Antibody Fv mutants against a DUF2249 domain-containing protein

A helical glutamate, met by consecutive backbone groups of the antibody's CDR-H3 loop, marks this site on a DUF2249 domain-containing protein from Pseudomonadota. All structures and binding effects described here are predicted by computation, and none is measured in a laboratory.

Target sequence: MNAGTPHIHHIDVRGLEPPEPLERVLDALETLPASDHLCMLIEREPRPLYRILAHNGYGHSTTVLPDYQYEVRIWRRAPDA

Starting Fv: VH: QVQLQESGPGLVKPSETLSLTCTVSGFPVGMHSLHWVRQAPGKGLEWLGVIDYMFDTDYNTPFTSRLTISVDTSKNQFSLKLSSVTAADTAVYYCARLGYSRTPHWGQGTLVTVSS VL: EIVLTQSPDFQSVTPKEKVTITCRASQSLRKYLHWYQQKPDQSPKLLIKHISTLESGIPSRFSGSGSGTDFTLTINSLEAEDAATYYCQQSGGYPWTFGQGTKLEIK

In silico complex, binder last:
């Protein structure tokens, strides 16, 4: 195991209708190892997801891609001190 | 591992309020849509309602005036209250995590009898 | 409300035979038709989601088909353990609904 380099899991939810993209990403997070990141490819900005992530201790970053696509990287935040 | 378990009184008097709690483990209640389904003895499954991750609810039409589903995130629980019960509300009540594509998870069910 | 009507209500079947259960919806559904199995004193168990997608761990003798308003669950070589009540269920619109159920018994 290489320490300090997170493994990135990828899901592609383009073509799925709401609420399936949200359902799929939340299911993936349920099994995501604490040291790993999830990267989601989606064709709308998933604004409802961001509140859910923040309330449950996840960070995210969103990259806007060409052709109205979005890449959202999600990780578990370290506990507050 | 995902687990749901119903709890509450097994006997309720007519005209009173049926109150059940579903205790959830393996996931936070605030991250999923959560459902109640019931089954009268010898009868089919009846969907009662849902509370989603935004805490919005949808109830089956016959129950809109009597049913309340709520969440307690601090206890990782969600609950059902059904007011003004009659013998017709005698059933096994299930809590469940259901979805559009996901693997469903059901509680074991709890029998509630409405009787004087 | 989307009403699901199953046929038959009850069927007594010999092992190894093919069983067909139908579900008719009062409105056109896209893919949001699912099939559950329920044995006595047990919680419902998902068999098939989205008309024809077999859930993980379900034997391949189970299959689903259909479109629009007409859907079918098929058991292609009935085994004794398949004695149960079967429900179709829709998630295409709230309120979600179940069919009235089809009870299968083994002769």
């Amino acid at each position: 195991m290489n320490a300090g380099t997170p493994h990135i899991h990828h899901i592609d939810v383009r073509g799925l209708e709401p609420p399936e993209p949200l359902e799929r990403v939340l299911d993936a997070l349920e099994t995501l190892p604490a040291s790993d990141h999830l990267c989601m490819l989606i064709e709308r900005e998933p604004r409802p997801l961001y509140r859910i992530l923040a309330h449950n201790g996840y960070g995210h970053s969103t990259t806007v891609l060409p052709d109205y696509q979005y890449e959202v990287r999600i990780w578990r935040r370290a506990p507050d001190a | 591992q995902v687990q749901l378990q119903e709890s509450g009184p097994g006997l309720v008097k007519p005209s009173e309020t049926l109150s059940l709690t579903c205790t959830v483990s393996g996931f936070p209640v605030g991250m999923h849509s959560l459902h109640w389904v019931r089954q009268a003895p010898g009868k089919g499954l009846e969907w009662l309602g849902v509370i989603d991750y935004m805490f919005d609810t949808d109830y089956n039409t016959p129950f809109t005036s009597r049913l309340t589903i709520s969440v307690d995130t601090s206890k990782n629980q969600f609950s059902l209250k059904l007011s003004s019960v009659t013998a017709a509300d005698t059933a096994v009540y299930y809590c469940a995590r259901l979805g559009y594509s996901r693997t469903p998870h059901w509680g074991q069910g709890t029998l509630v009898t409405v009787s004087s | 409300e989307i009403v699901l009507t199953q046929s038959p209500d009850f069927q007594s079947v010999t092992p190894k035979e093919k069983v067909t259960i139908t579900c008719r919806a009062s409105q056109s559904l896209r893919k949001y038709l699912h099939w559950y199995q329920q044995k006595p004193d047990q919680s419902p168990k998902l068999l098939i989601k989205h008309i024809s997608t077999l859930e993980s761990g379900i034997p391949s003798r189970f299959s689903g088909s259909g479109s629009g308003t007409d859907f079918t669950l098929t058991i292609n070589s009935l085994e004794a353990e398949d004695a149960a009540t079967y429900y179709c269920q829709q998630s295409g619109g709230y309120p979600w609904t179940f069919g009235q159920g089809t009870k299968l018994e083994i002769k």

Binder residues are labelled HC (heavy chain) or LC (light chain), and unlabelled residues belong to the target. Numbering is sequential along each chain and follows no antibody scheme. The template is the best design so far, from which each mutant is made.

The glutamate, E23, shares an acidic stretch with E17, E20, D27 and E30. Beside it lies a largely nonpolar patch of L22, L26, L29 and I52, bordered by R51, H55, N56 and Y58.

Mutant 1. Against the template, Y to P at HC position 100 gives far weaker predicted binding. In CDR-H3, HC Y100 rests against P19 and E23 and hydrogen-bonds to E23 through the backbone. The mutant cannot be placed reliably, perhaps because proline removes both the aromatic ring and the backbone NH.

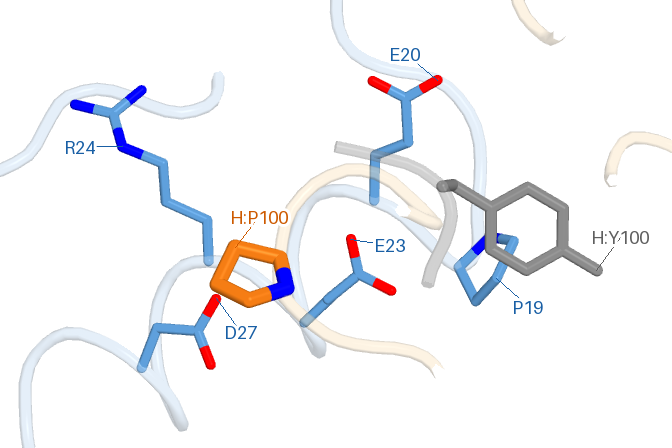
Y to P at HC position 100, overlaid on the template pose near P19, E20 and E23, with the old side chain gray, the new one orange and target residues blue. The close-ups each come from a single predicted structure, whose polar contacts are dashed; the description keeps to bonds found in a majority of the models.

Mutant 2. The computed verdict on R to P at HC position 102 is greatly worsened binding. HC R102, also in CDR-H3, forms salt bridges with E23 and D27 and a backbone hydrogen bond to E23. Proline offers neither charge nor a backbone donor, which may explain why no dependable complex emerges.

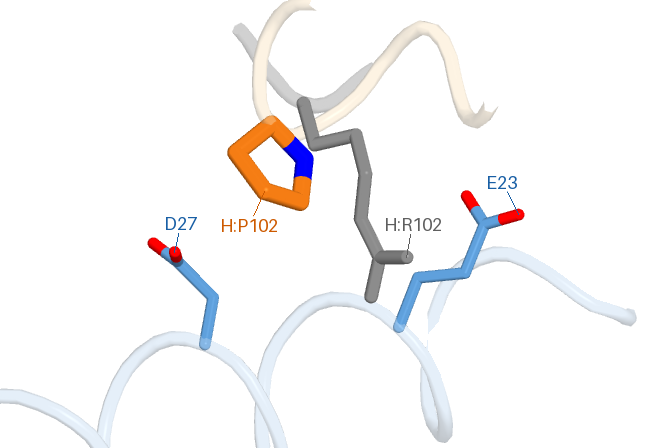
R to P at HC position 102, with E23 and D27.

Mutant 3. For R to H at HC position 102, predicted binding is lower. Histidine still lies against E23 and D27 and hydrogen-bonds to D27, while HC Y53 gains contact with L26. The salt bridges and the backbone bond disappear, however, suggesting that a shorter, mostly neutral residue only partly replaces arginine.

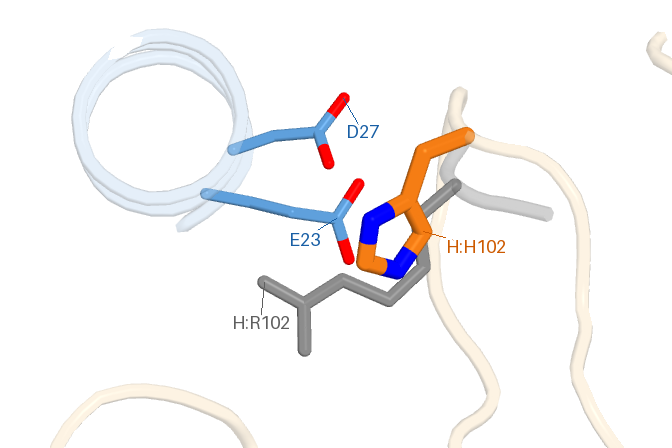
R to H at HC position 102, beside E23 and D27.

Mutant 4. With M to Q at HC position 31, the Fv is expected to bind far less readily. In CDR-H1, HC M31 nestles against L29, N56 and Y58. The mutant has no trustworthy pose. Glutamine has similar reach, so its polar amide is the likely mismatch with this patch.

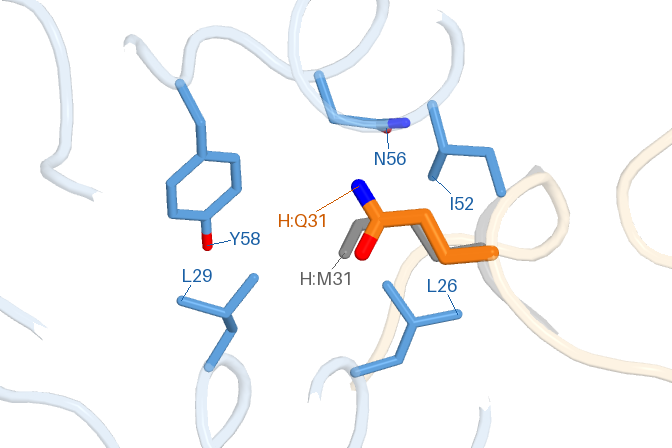
M to Q at HC position 31, overlaid on the template pose among L26, L29, I52, N56 and Y58.

Mutant 5. Taken together, the HC swaps Y to W at position 53, L to D at 98, Y to F at 100 and R to Y at 102 appear to strongly disfavor modelled binding. In the template, HC Y53 of CDR-H2 covers L22 and I52, HC L98 has no stable target contact, and HC Y100 and HC R102 hold E23. The mutant's placement is uncertain. Losing the arginine plausibly contributes, but no swap is isolated.

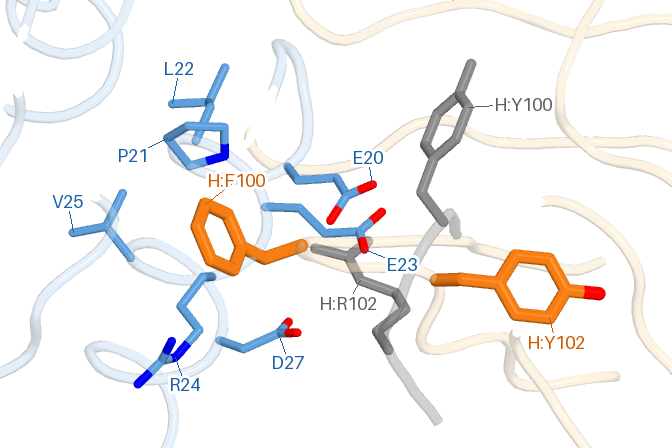
Y to F at HC position 100 and R to Y at 102, overlaid on the template pose near E20, E23 and D27.

Mutant 6. With H to N at HC position 32, predicted binding goes up. This CDR-H1 histidine contacts L26 and hydrogen-bonds to E30, whereas asparagine only grazes E30. Meanwhile HC M31 gains L26 and HC R102 gains a salt bridge with E30, so the smaller residue may let others settle more favorably. This mutant becomes the template.

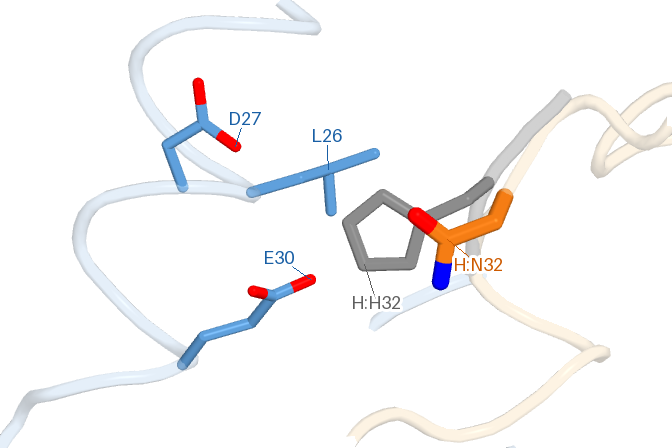
H to N at HC position 32, with L26, D27 and E30.

Mutant 7. Relative to the new template, M to L at HC position 31 gives weaker predicted binding. Methionine now reaches L26, I52, N56 and Y58, and leucine keeps all but I52. In this pose, a long, flexible side chain seems to fit better than a branched one.

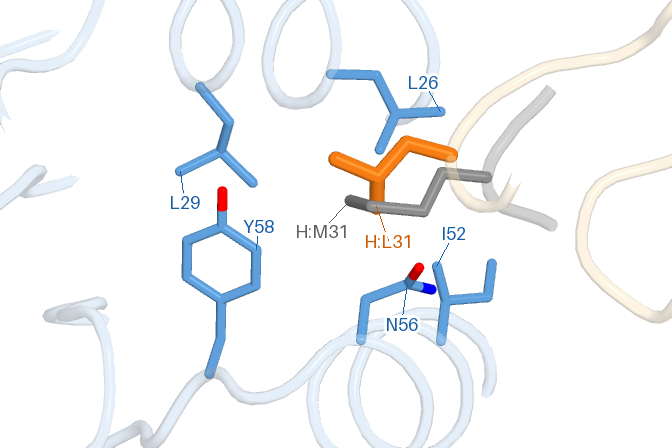
M to L at HC position 31, among L26, L29, I52, N56 and Y58.

Mutant 8. For N to H at HC position 32, M to D at HC 54, T to S at HC 103 and R to G at LC 30, the computed verdict is worsened binding. HC D54 forms a salt bridge with R51, where methionine only brushes I52. HC H32 recovers its bond to E30, and HC position 103 stays disengaged. However, E17 loses its salt bridge with LC R30 and its hydrogen bond with LC Y32, both in CDR-L1. These losses and the reversal of mutant 6 may outweigh the new charge pair.

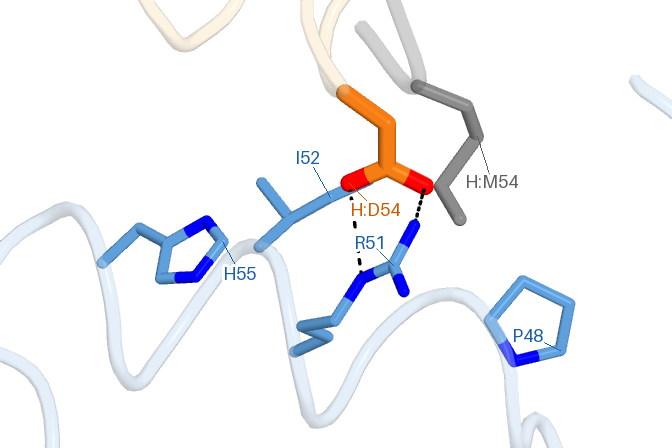
M to D at HC position 54, with P48, R51, I52 and H55.

Mutant 9. For P to I at HC position 28, Y to N at HC 100, R to Q at LC 30 and Y to R at LC 32, predicted binding is lower. HC position 28 skims N56 either way. HC N100 keeps P19 and the backbone bond to E23 but no longer lies against that glutamate. LC R32 bonds to the P18 backbone in place of E17 and E20, and the salt bridges from LC R30 to E17 and LC K31 to E20 vanish. Poorer engagement of the acidic stretch is a plausible shared cause.

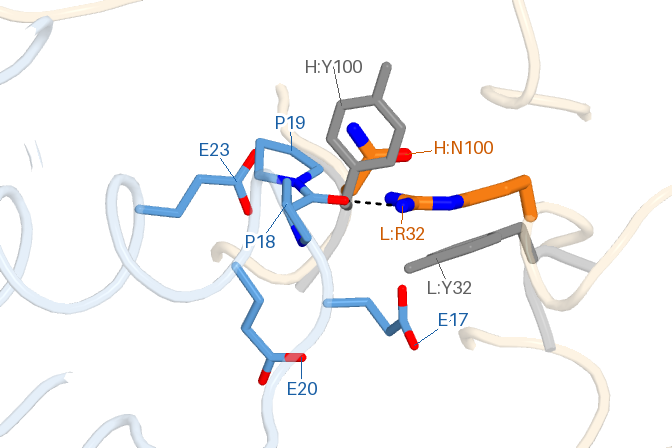
Y to N at HC position 100 and Y to R at LC position 32, with E17, P18, P19, E20 and E23.

Mutant 10. Carrying G to T at HC position 30, M to R at HC 54, G to D at HC 99 and R to K at LC 30, the Fv is expected to bind much less readily. In the template, HC G30 lightly touches I52 and N56, HC M54 grazes I52, HC G99 grazes E23, and LC R30 pairs with E17. No reliable pose results. Like charges near R51 and E23, or crowding where the glycines sit, could be responsible.

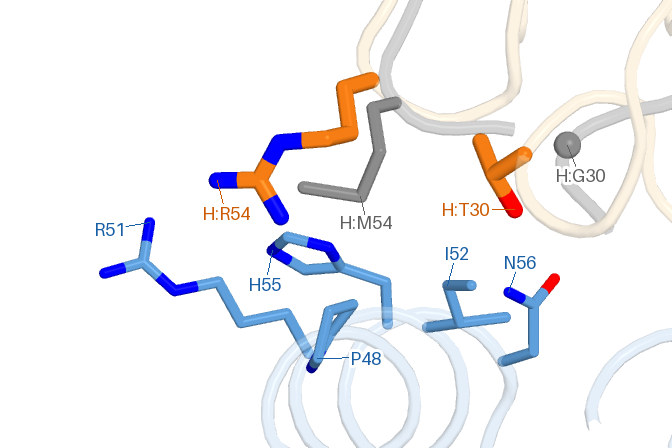
M to R at HC position 54 and G to T at 30, overlaid on the template pose near R51, I52, H55 and N56.

Mutant 11. Taken on its own, M to V at HC position 31 appears to disfavor modelled binding. Valine keeps N56 but loses L26, I52 and Y58. It is nonpolar, but probably too short to span the patch.

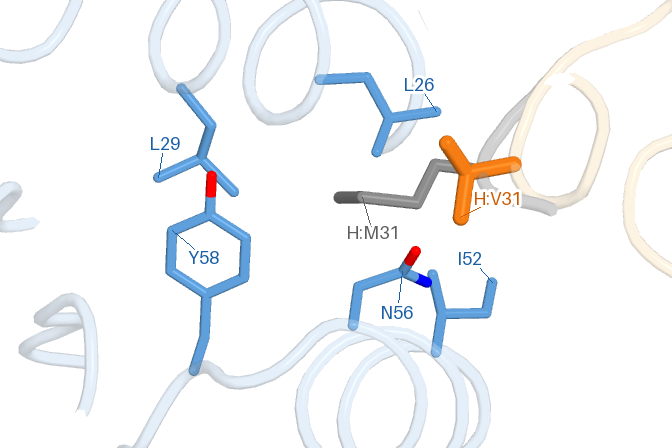
M to V at HC position 31, with L26, I52, N56 and Y58.

Mutant 12. With M to H at HC position 31, predicted binding goes down sharply. No credible complex remains to compare with methionine's contacts at L26, I52, N56 and Y58. Alongside glutamine, this suggests that polarity costs more here than shortening does, though the rigid ring may also fit poorly.

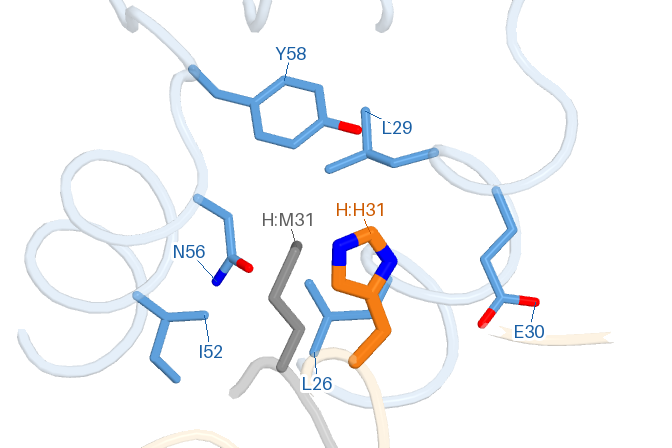
M to H at HC position 31, overlaid on the template pose near L26, E30, I52, N56 and Y58.

Mutant 13. Against the template, D to S at HC position 58 gives roughly equivalent predicted binding. Neither residue at this CDR-H2 position steadily touches the target. Elsewhere, HC M54 gains contact with R51 and LC Y32 loses its bond to E17. The swap is not kept.

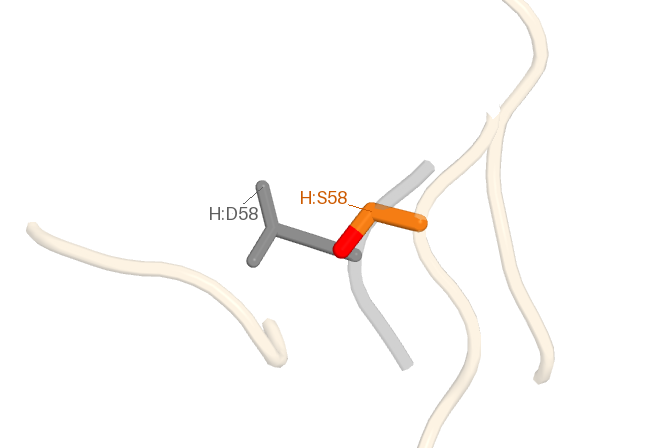
D to S at HC position 58, with no target residue close enough to draw.

Mutant 14. The computed verdict on G to H at HC position 30 is worsened binding. Glycine sits at the edge of I52 and N56, histidine only skims N56, and LC Y32 loses its bond to E17. That bond also disappears in mutant 13 without evident cost, so the contacts explain little. CDR-H1 may depend on glycine's small size or flexibility.

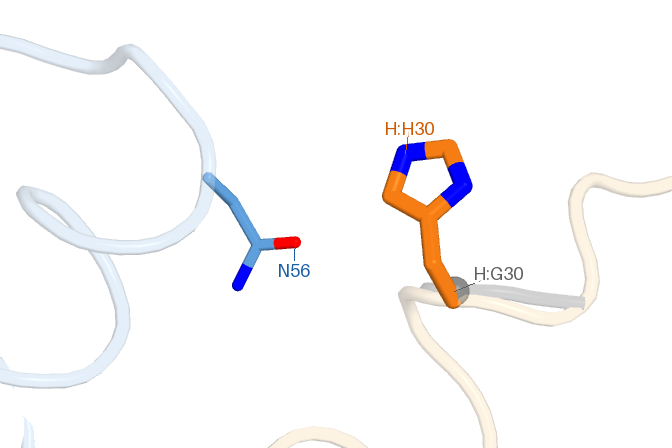
G to H at HC position 30 near N56, with the template overlaid on the mutant's pose.

Mutant 15. For S to Y at HC position 101, predicted binding is higher. In CDR-H3, serine's hydrogen bond to E20 gives way to a ring lying across P19 and E20, while the backbone bond to E23 persists. LC K31 loses its salt bridge with E20, and LC Y32 its bonds to E17 and E20. Covering the proline surface is apparently worth more than those polar contacts. This mutant becomes the template.

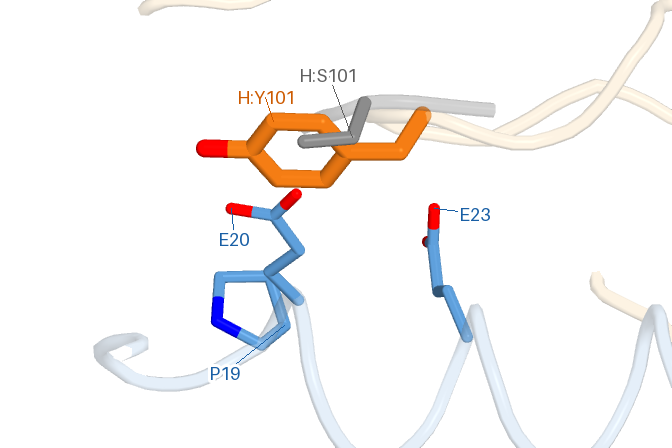
S to Y at HC position 101, with P19, E20 and E23.

Mutant 16. With the HC swaps P to S at position 28, M to L at 31, S to L at 33 and M to L at 54, the Fv is expected to bind more readily. HC S28 trades proline's faint touch on N56 for side-chain and backbone hydrogen bonds to E30. HC L31 meets E30 and N56, leaving L26, I52 and Y58. HC L33 just reaches E23, where serine has no stable contact, and HC L54 adds H55 to R51 and I52. Around them, HC N32 bonds to E30, HC Y53 makes a backbone bond to H55, and HC F55 leans on H55. E30 loses contact with HC F27 and its salt bridges with HC R97 and HC R102. This rearrangement may explain why HC L31, unfavorable in mutant 7, is accommodated. All four swaps enter the template, with none individually credited.

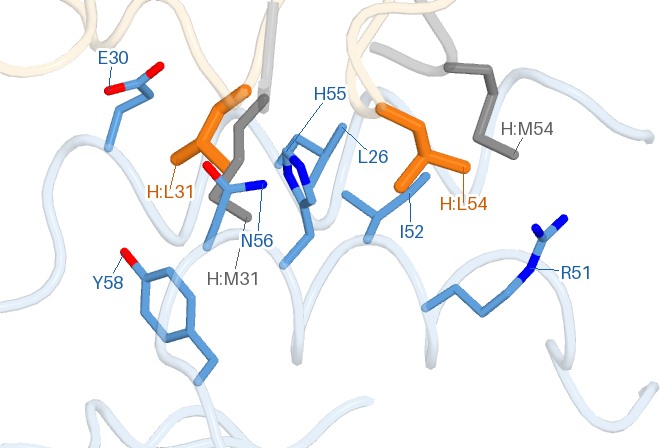
M to L at HC positions 31 and 54, with L26, E30, R51, I52, H55, N56 and Y58.

Mutant 17. Taken together, the HC swaps F to M at position 27, S to Y at 28, Y to N at 100 and Y to R at 101 appear to strongly disfavor modelled binding. HC position 27 still grazes E30, and HC Y28 keeps only the backbone bond to it. HC N100 loses packing against E23, while HC R101 leaves P19 and forms a salt bridge with E20. Both retain their backbone bonds to E23. HC L31 gains L29, and HC Y53 a backbone bond to N56. The gains seemingly cannot offset losing the CDR-H3 rings and the serine hydroxyl.

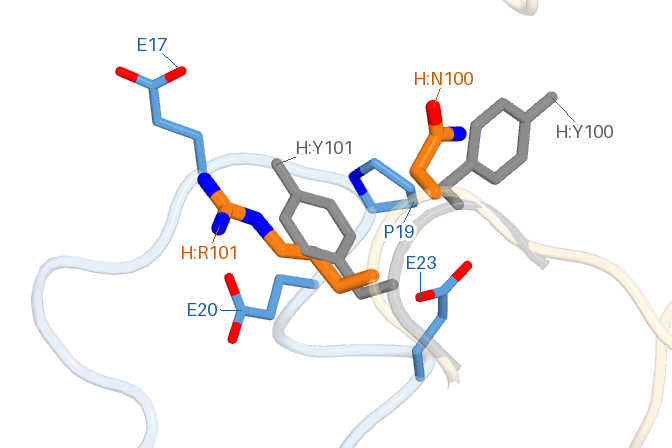
Y to R at HC position 101 and Y to N at 100, with E17, P19, E20 and E23.

Mutant 18. With L to H at HC position 54, predicted binding stays about where it is. Histidine keeps R51 and I52 but loses H55, and HC Y53 loses its backbone bond to H55. These particular H55 contacts therefore seem dispensable. The template keeps leucine.

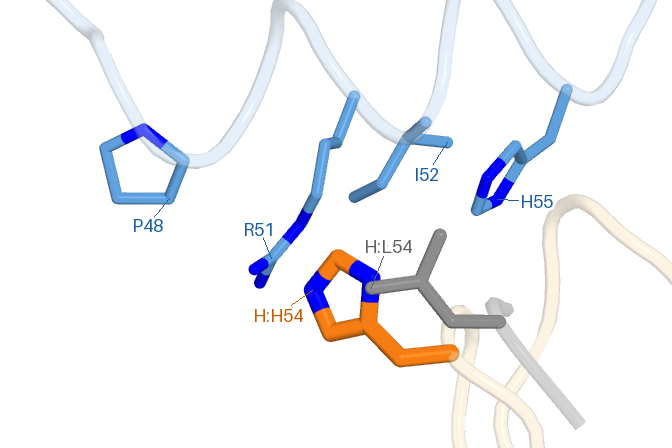
L to H at HC position 54, with P48, R51, I52 and H55.

The best design is mutant 16, predicted to bind far better than the starting Fv. Its swaps all lie in the HC: P to S at position 28, M to L at 31, H to N at 32, S to L at 33, M to L at 54 and S to Y at 101.

Final Fv: VH: QVQLQESGPGLVKPSETLSLTCTVSGFSVGLNLLHWVRQAPGKGLEWLGVIDYLFDTDYNTPFTSRLTISVDTSKNQFSLKLSSVTAADTAVYYCARLGYYRTPHWGQGTLVTVSS VL: EIVLTQSPDFQSVTPKEKVTITCRASQSLRKYLHWYQQKPDQSPKLLIKHISTLESGIPSRFSGSGSGTDFTLTINSLEAEDAATYYCQQSGGYPWTFGQGTKLEIK

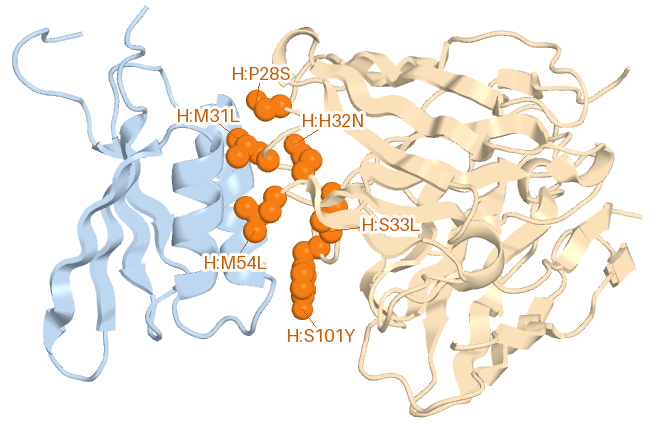
The whole final complex, with the target pale blue, the binder pale orange and side chains that differ from the start as orange spheres.

The predictions favor a CDR-H3 that holds E23 through the backbone at HC positions 100 to 102. Tyrosines at HC 100 and 101 cover P19 and the neighboring glutamates, and arginine at HC 102 pairs with D27. Basic residues at LC 30 and 31 complement E17, although no mutant tests them alone.

On the adjoining surface, the favored arrangement places HC Y53 over L22, L26 and I52, and leucine or histidine at HC 54 against R51 and I52. Small polar side chains at HC 28 and 32 hydrogen-bond to E30, and HC 30 stays glycine. HC 31 prefers a sizeable nonpolar residue: methionine in the earlier setting, or leucine with its companion swaps.

The predictions argue against proline at HC 100 or 102, polar or short residues at HC 31, and bulk at HC 30. They also caution against giving up ring packing for a salt bridge, even on this acidic surface.